# Minibinder mutations against ribosomal protein L18

The target is 50S ribosomal protein L18 from Pentapetalae.

Target sequence: MMKSKYVLRVFLSAKHMTANVVEWNERRVVAEASTVEHAISNAFEWGRSCNEKAAESIGEVLAMRLKTEEPGARSGVHIDVENEIKKKGVECKEGIWAVINALRNRGVKVITDEDHNKGS

Starting binder: SRKARFLREGIGVLTRYIRKNPLDEEANLGMLELYDYSEKLEAGRLTPADLAAGRRIVAKYERLLQ

The two are predicted to dock like this:
Amino acid sequence: MMKSKYVLRVFLSAKHMTANVVEWNERRVVAEASTVEHAISNAFEWGRSCNEKAAESIGEVLAMRLKTEEPGARSGVHIDVENEIKKKGVECKEGIWAVINALRNRGVKVITDEDHNKGS
Amino acid sequence: SRKARFLREGIGVLTRYIRKNPLDEEANLGMLELYDYSEKLEAGRLTPADLAAGRRIVAKYERLLQ
């Protein structure tokens, strides 16, 4: 039986940010956090895309939801940062990394394409 | 209002589509755009172009769900 693989995706619009973690084999969203949620959106100045404070709040909520919904995912969530930046633009790089760092600060192991490069 | 109801129902359409296709970049961005349009409507700033764009988004995913 194949091991579960978890992928972090980040989506940004002019005003909103969503991050979700998907179990790859079943294409199942195991946790999500978004600035469209009342608890996060009430800090509207935080809800603009590429906003580091919004990204920190998203990472905090997402880390807690992973602990509740899919604890196994906390041991390894993958994101291809280069591809995410390519799709969203260089100006969103800081927001993407803010989500990654917020997750890491809360005990989620986030595996990036840069980790592979550094490891060689 | 009719526009508010349309946007709310449209977000529901995209939510259902994304549940089946959670990695789809375009669908996820489209849902966030519908939220942007809903906020513009509440602020009295929704343009006819915004509404037309929202209608195109919803129609696309309604067809894909069929």

All structures and binding outcomes here are computer predictions, not measurements.

## Pro22Tyr

What happens when Pro22, in a binder loop, becomes tyrosine?

Prediction: Predicted affinity decreases, so the starting design remains the parent, the best design so far. Proline rests against target Val22, Arg27 and Val29, whereas tyrosine keeps only Val29. Polar contacts form elsewhere, but the large ring seems to fit this patch poorly.

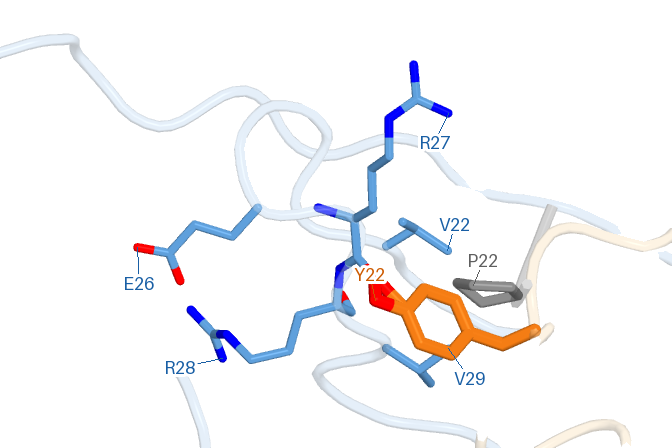
Pro22Tyr, with the old side chain in gray, the new one in orange and target residues, including Val22, Arg27 and Val29, in blue. The close-ups each come from a single predicted structure, whose polar contacts are dashed; the text counts only contacts that most of the models share.

## Glu39Lys

What does Glu39Lys, a charge reversal in the binder's second helix, do?

Prediction: It is predicted to destabilize the complex and is dropped. Glutamate forms a salt bridge with target Lys15 and a hydrogen bond with target His16. The new lysine cannot be placed reliably, though repulsion from Lys15 is a plausible cause.

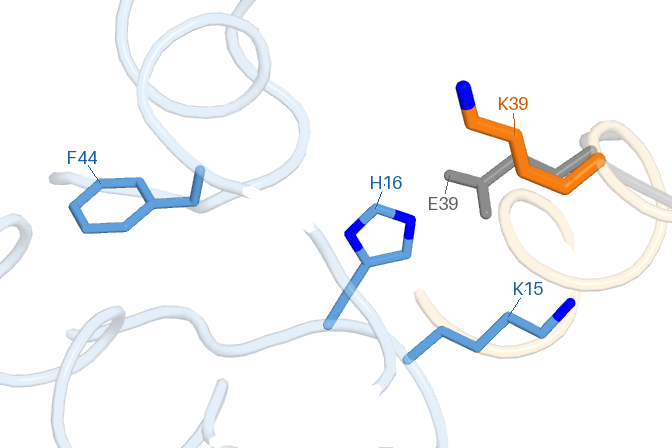
Glu39Lys beside target Lys15, His16 and Phe44.

## Leu23Phe

How does the binder fare with phenylalanine replacing Leu23 in its loop?

Prediction: Predicted affinity increases, and this mutant becomes the parent. Phenylalanine keeps leucine's backbone hydrogen bond to target Arg9 and its packing against target Arg9, Val22, Trp24 and Arg27. It also reaches target Val7, probably burying more nonpolar surface.

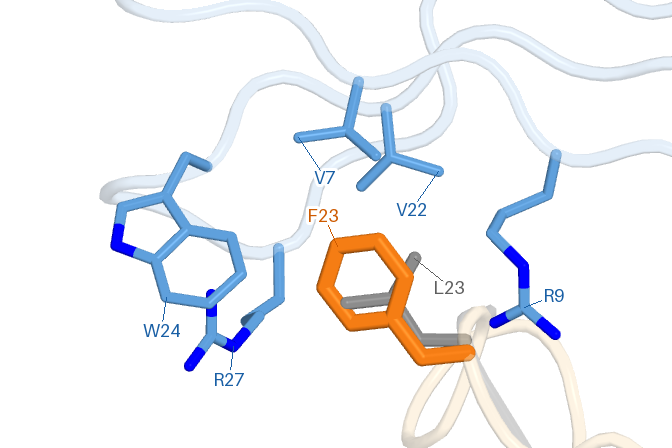
Leu23Phe among target Val7, Arg9, Val22, Trp24 and Arg27.

## Phe23Leu, Leu29Ala and Leu32Phe

What if Phe23Leu in the loop accompanies Leu29Ala and Leu32Phe in the second helix?

Prediction: Predicted affinity decreases sharply, and the parent stays. Binder Leu23 gives up target Val7, and Ala29 loses a faint contact with target Phe11 and Leu12. Binder Phe32 adds target Leu12, Met17 and Thr18 to its neighbors. That wider contact could reflect crowding, but no single mutation can be blamed.

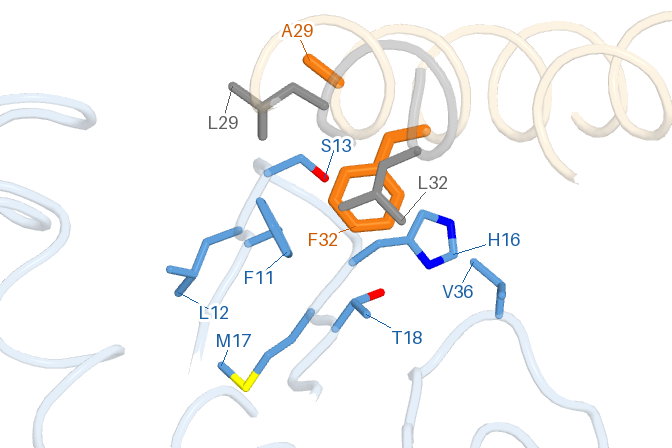
Leu32Phe and Leu29Ala near target Phe11, Leu12, His16, Met17 and Thr18.

## Phe23Trp, Glu25Pro and Tyr35Phe

What comes of combining the loop mutation Phe23Trp with Glu25Pro and Tyr35Phe in the second helix?

Prediction: The set is predicted to destabilize the complex and is not kept. Binder Trp23 stops packing against target Val7 and Arg9, while Phe35 still meets target Val36. Proline removes the salt bridges from binder Glu25 to target Arg9 and Lys88. These losses may outweigh the hydrogen bonds that binder Asp36 gains.

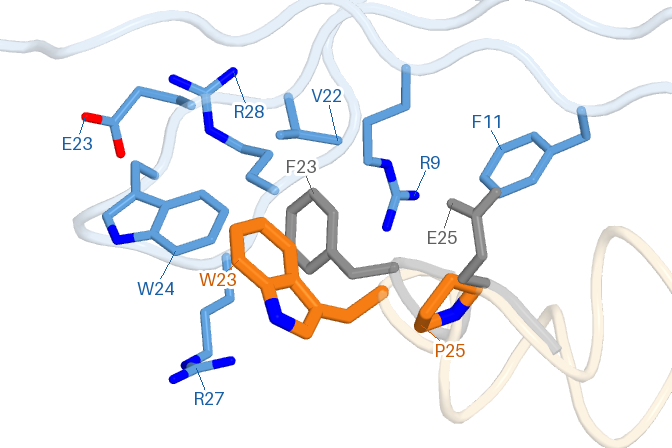
Phe23Trp and Glu25Pro near target Arg9, Phe11 and Trp24, with the old binder laid onto the new pose.

## Leu29Tyr

What is the effect of tyrosine in place of Leu29 in the binder's second helix?

Prediction: A large decrease in predicted affinity leaves the parent unchanged. Leucine only grazes target Phe11 and Leu12, and the position of the tyrosine is uncertain, so the contacts do not explain a loss this large.

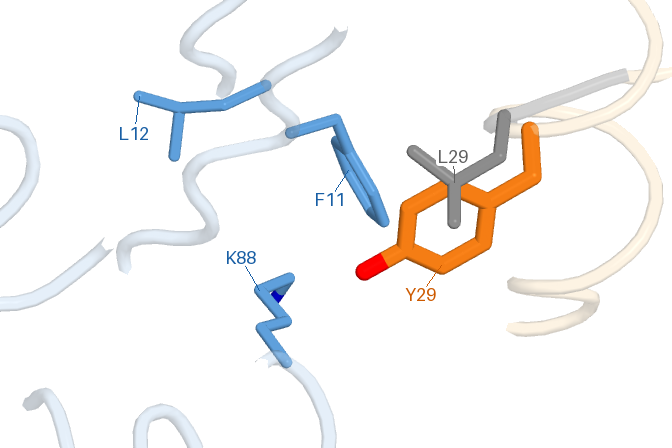
Leu29Tyr with target Phe11, Leu12 and Lys88.

## Leu7Phe, Phe23Leu and Leu29Asn

How does Leu7Phe, in the first helix, fare together with Phe23Leu and Leu29Asn?

Prediction: The combination is predicted to stabilize the complex, and all three mutations enter the parent. Binder position 7 has no lasting target contact before or after, Leu23 packs less widely than phenylalanine, and Asn29 just brushes target Phe11.

Elsewhere, the backbone of binder Pro22 gains a hydrogen bond to target Arg9, and binder Asp36 gains one to target Ser13. Binder Glu25 trades its salt bridge with target Arg9 for one with Lys87. A shift in how the binder sits may be responsible, but which mutation drives it is unclear.

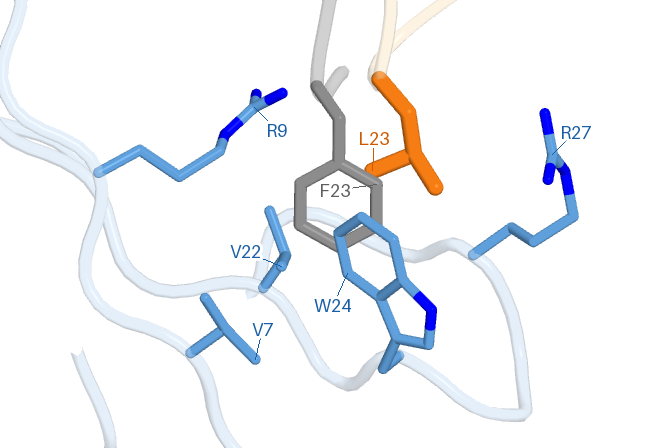
Phe23Leu among target Val7, Arg9, Val22, Trp24 and Arg27.

## Asp36Leu

What happens if Asp36, in the binder's second helix, becomes leucine?

Prediction: Predicted affinity decreases steeply, so aspartate stays. It hydrogen-bonds to target Ser13 and to the backbone of target Ala14 and Lys15. Leucine has no well-defined placement, and its nonpolar side chain cannot make those bonds, which probably leaves this target loop without an anchor.

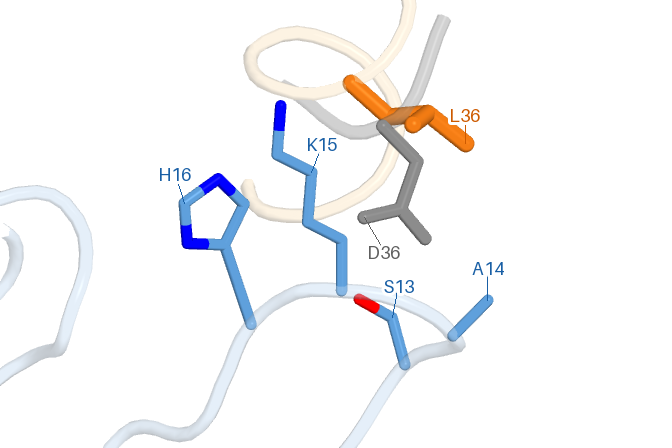
Asp36Leu at target Ser13, Ala14, Lys15 and His16.

## Leu23Val, Leu32Pro and Arg45Lys

What do the loop mutations Leu23Val and Arg45Lys do alongside Leu32Pro in the second helix?

Prediction: They are predicted to destabilize the complex greatly and are discarded. Binder Val23 retains only target Trp24, and Pro32 loses target Leu12, Ser13 and Met17. Lys45 no longer holds a positive charge near target Lys15, but any benefit is outweighed. Proline lacks the amide hydrogen that helices rely on, so it is a likely contributor, though not tested alone.

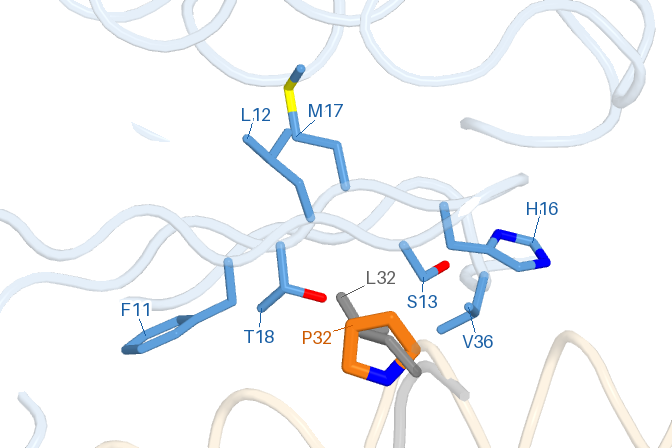
Leu32Pro facing target Phe11, Leu12, Ser13, His16 and Met17.

## Glu39Asp

What follows from shortening the binder's Glu39 to aspartate?

Prediction: Predicted affinity decreases, and the parent keeps glutamate. Aspartate still hydrogen-bonds to target His16, but packs against target Lys15 instead of the histidine. Since the charge is unchanged, glutamate's longer reach seems to matter.

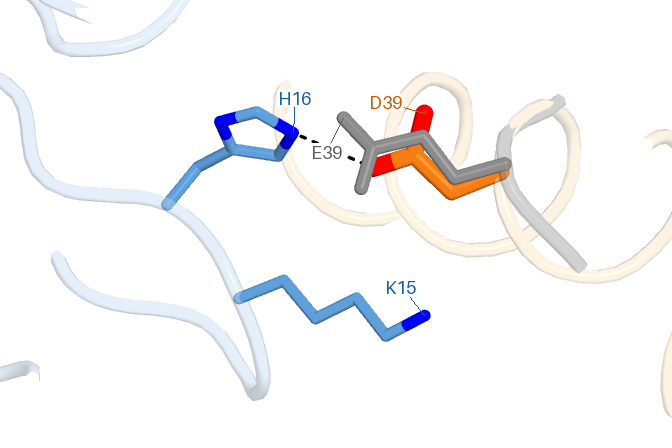
Glu39Asp next to target Lys15 and His16.

## Pro22Val, Asn29Tyr and Met31Lys

What if Pro22Val in the loop is joined by Asn29Tyr and Met31Lys in the second helix?

Prediction: Predicted affinity increases, making this mutant the parent. Binder Val22 keeps the backbone hydrogen bond to target Arg9 and settles against target Val22, Arg27 and Val29, a patch that should suit a compact nonpolar group. Binder Leu23 loses its own bond to Arg9.

Binder Tyr29 lies against target Phe11 and Lys88 and hydrogen-bonds to the lysine, while position 31 stays off the interface. The credit cannot be divided. Tyrosine at 29 fares badly in an earlier parent, so its effect may depend on the surrounding sequence.

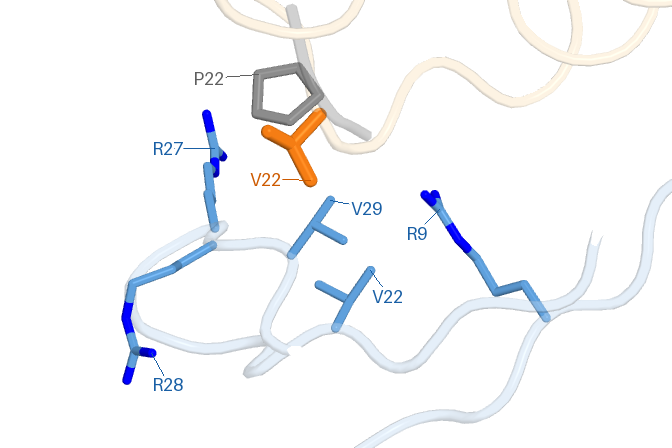
Pro22Val with target Arg9, Val22, Arg27 and Val29.

## Tyr29Ile

How does isoleucine compare with Tyr29 in the binder's second helix?

Prediction: Tyr29Ile is predicted to stabilize the complex and is carried forward. Isoleucine keeps the contact with target Phe11 but gives up target Lys88, hydrogen bond included. Binder Leu23 regains its backbone bond to target Arg9. The smaller branched side chain may let the binder seat better, although the contacts alone do not establish why.

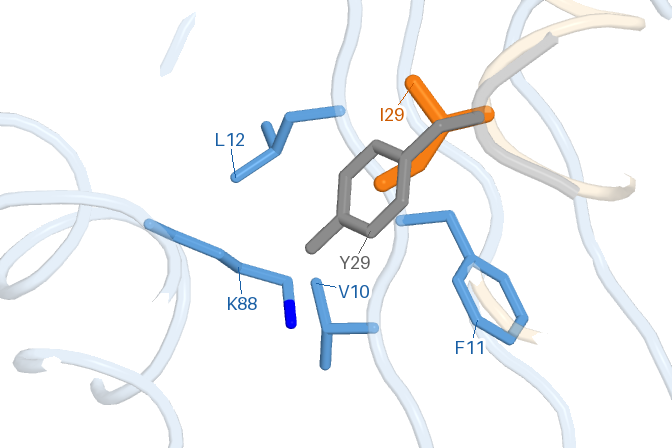
Tyr29Ile near target Phe11, Leu12 and Lys88.

## Leu23Tyr, Glu25Trp and Glu39Thr

What results from Leu23Tyr in the loop with Glu25Trp and Glu39Thr in the second helix?

Prediction: Predicted affinity decreases by a wide margin, and none is kept. Binder Tyr23 hydrogen-bonds to the backbone of target Trp24, but the bond to target Arg9 disappears. Binder Trp25 touches target Phe11 and Lys87 without glutamate's salt bridges to Lys87 and Lys88. Binder Thr39 still bonds to target His16 but no longer packs against it. Removing acidic groups near target lysines plausibly contributes.

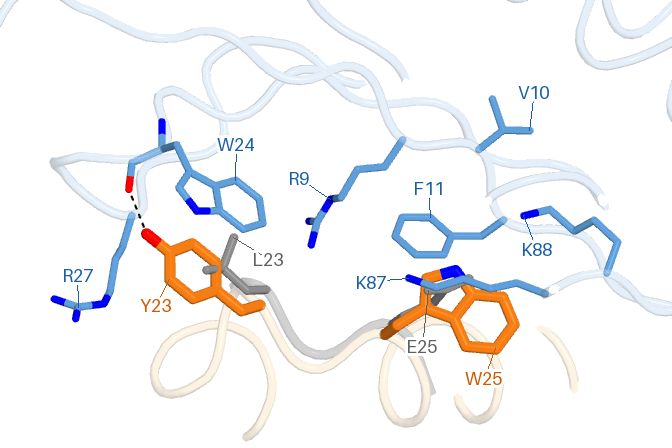
Glu25Trp and Leu23Tyr with target Arg9, Phe11, Trp24, Lys87 and Lys88.

## Ile29Leu, Tyr35Gln and Glu39Ser

How do Ile29Leu, Tyr35Gln and Glu39Ser, all in the second helix, act together?

Prediction: The complex is predicted to be less stable, so the parent stands. Binder Leu29 and Gln35 still meet target Phe11 and Val36, respectively. Binder Ser39 keeps the hydrogen bond to target His16 without the packing. The links from binder Leu23 to target Arg9 and from binder Glu25 to target Lys88 also break, so the cost may be spread across the interface.

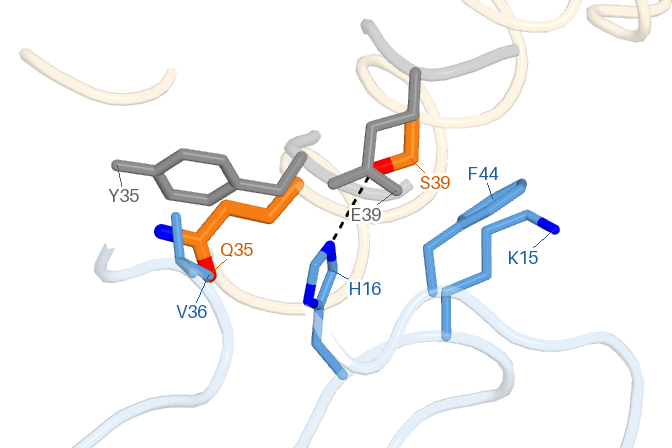
Glu39Ser and Tyr35Gln beside target Lys15, His16 and Val36.

## Asp24Lys, Glu33Arg and Arg45Met

What happens with Asp24Lys and Arg45Met in the loops and Glu33Arg in the second helix?

Prediction: Predicted affinity is essentially unchanged, and the parent is retained. Binder position 24 loses a marginal contact with target Arg9, and position 33 still skims target Ser13. Met45 removes a like charge near target Lys15, while binder Leu23 loses its backbone bond to target Arg9. These peripheral mutations may matter little, or their effects may cancel.

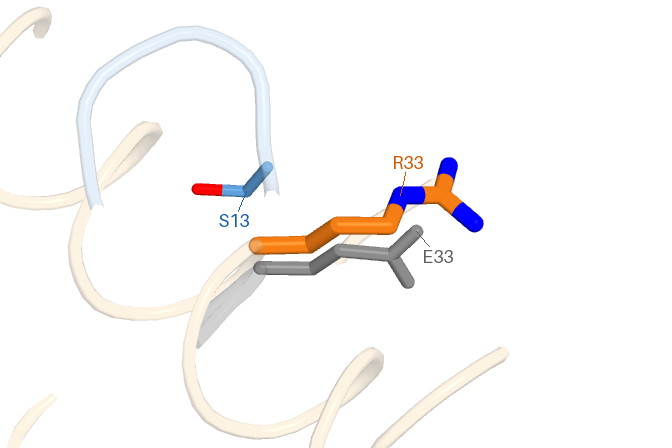
Glu33Arg near target Ser13.

## Asn28His, Ile29Leu and Glu39Gln

What do Asn28His, Ile29Leu and Glu39Gln do in the second helix?

Prediction: Together they decrease predicted affinity and are not adopted. Binder positions 28 and 29 stay against target Phe11. Binder Gln39 keeps glutamate's contacts with target His16 and adds Lys15, and binder Glu25 gains a salt bridge to target Arg9. The contacts do not explain the decrease, though the lost charge at 39 or the altered shape at 29 could.

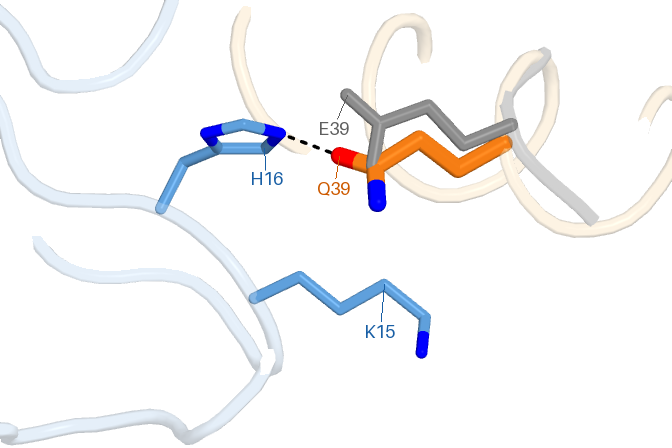
Glu39Gln beside target Lys15 and His16.

## Which design comes out best?

The best design is the Tyr29Ile mutant, which differs from the start by Leu7Phe, Pro22Val, Leu29Ile and Met31Lys. Its predicted affinity is far higher than the starting binder's, and its interface is modelled with confidence.

Final binder: SRKARFFREGIGVLTRYIRKNVLDEEANIGKLELYDYSEKLEAGRLTPADLAAGRRIVAKYERLLQ

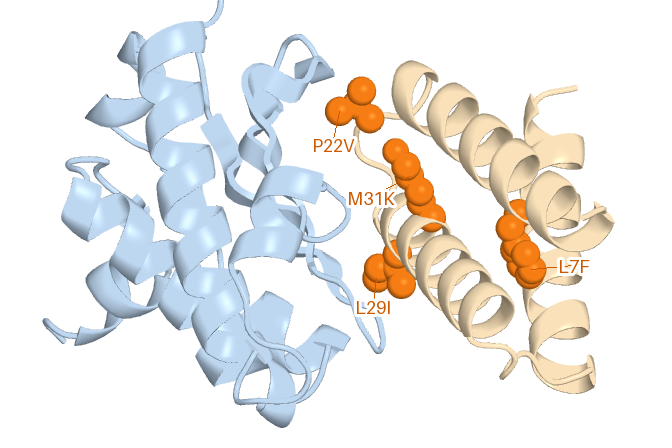
The whole final complex, with the target in pale blue, the binder in pale orange and the side chains that differ from the start as orange spheres.

## What does this target want from a binder?

In the binder's loop, the predictions favor nonpolar residues at 22 and 23, with backbones that hydrogen-bond to target Arg9 and side chains that cover target Val22, Trp24, Arg27 and Val29. The best design uses valine and leucine. Phenylalanine at 23 also helps in the starting design, whereas tyrosine at 22 hurts.

Along the second helix, they favor Ile29 and Leu32 packed with Asn28 around target Phe11, and Tyr35 against target Val36. Acidic residues flank this patch: Glu25 pairs with target Lys87 and Lys88, Asp36 hydrogen-bonds to the target loop from Ser13 to Lys15, and Glu39 reaches target His16. Single mutations support Ile29, Asp36 and Glu39, while the case for Glu25, Leu32 and Tyr35 rests on combined mutants.

The predictions argue against a nonpolar residue at 36 and against shortening Glu39 or reversing its charge. Less directly, they disfavor neutral replacements for Glu25 or Glu39, and proline or phenylalanine at 32.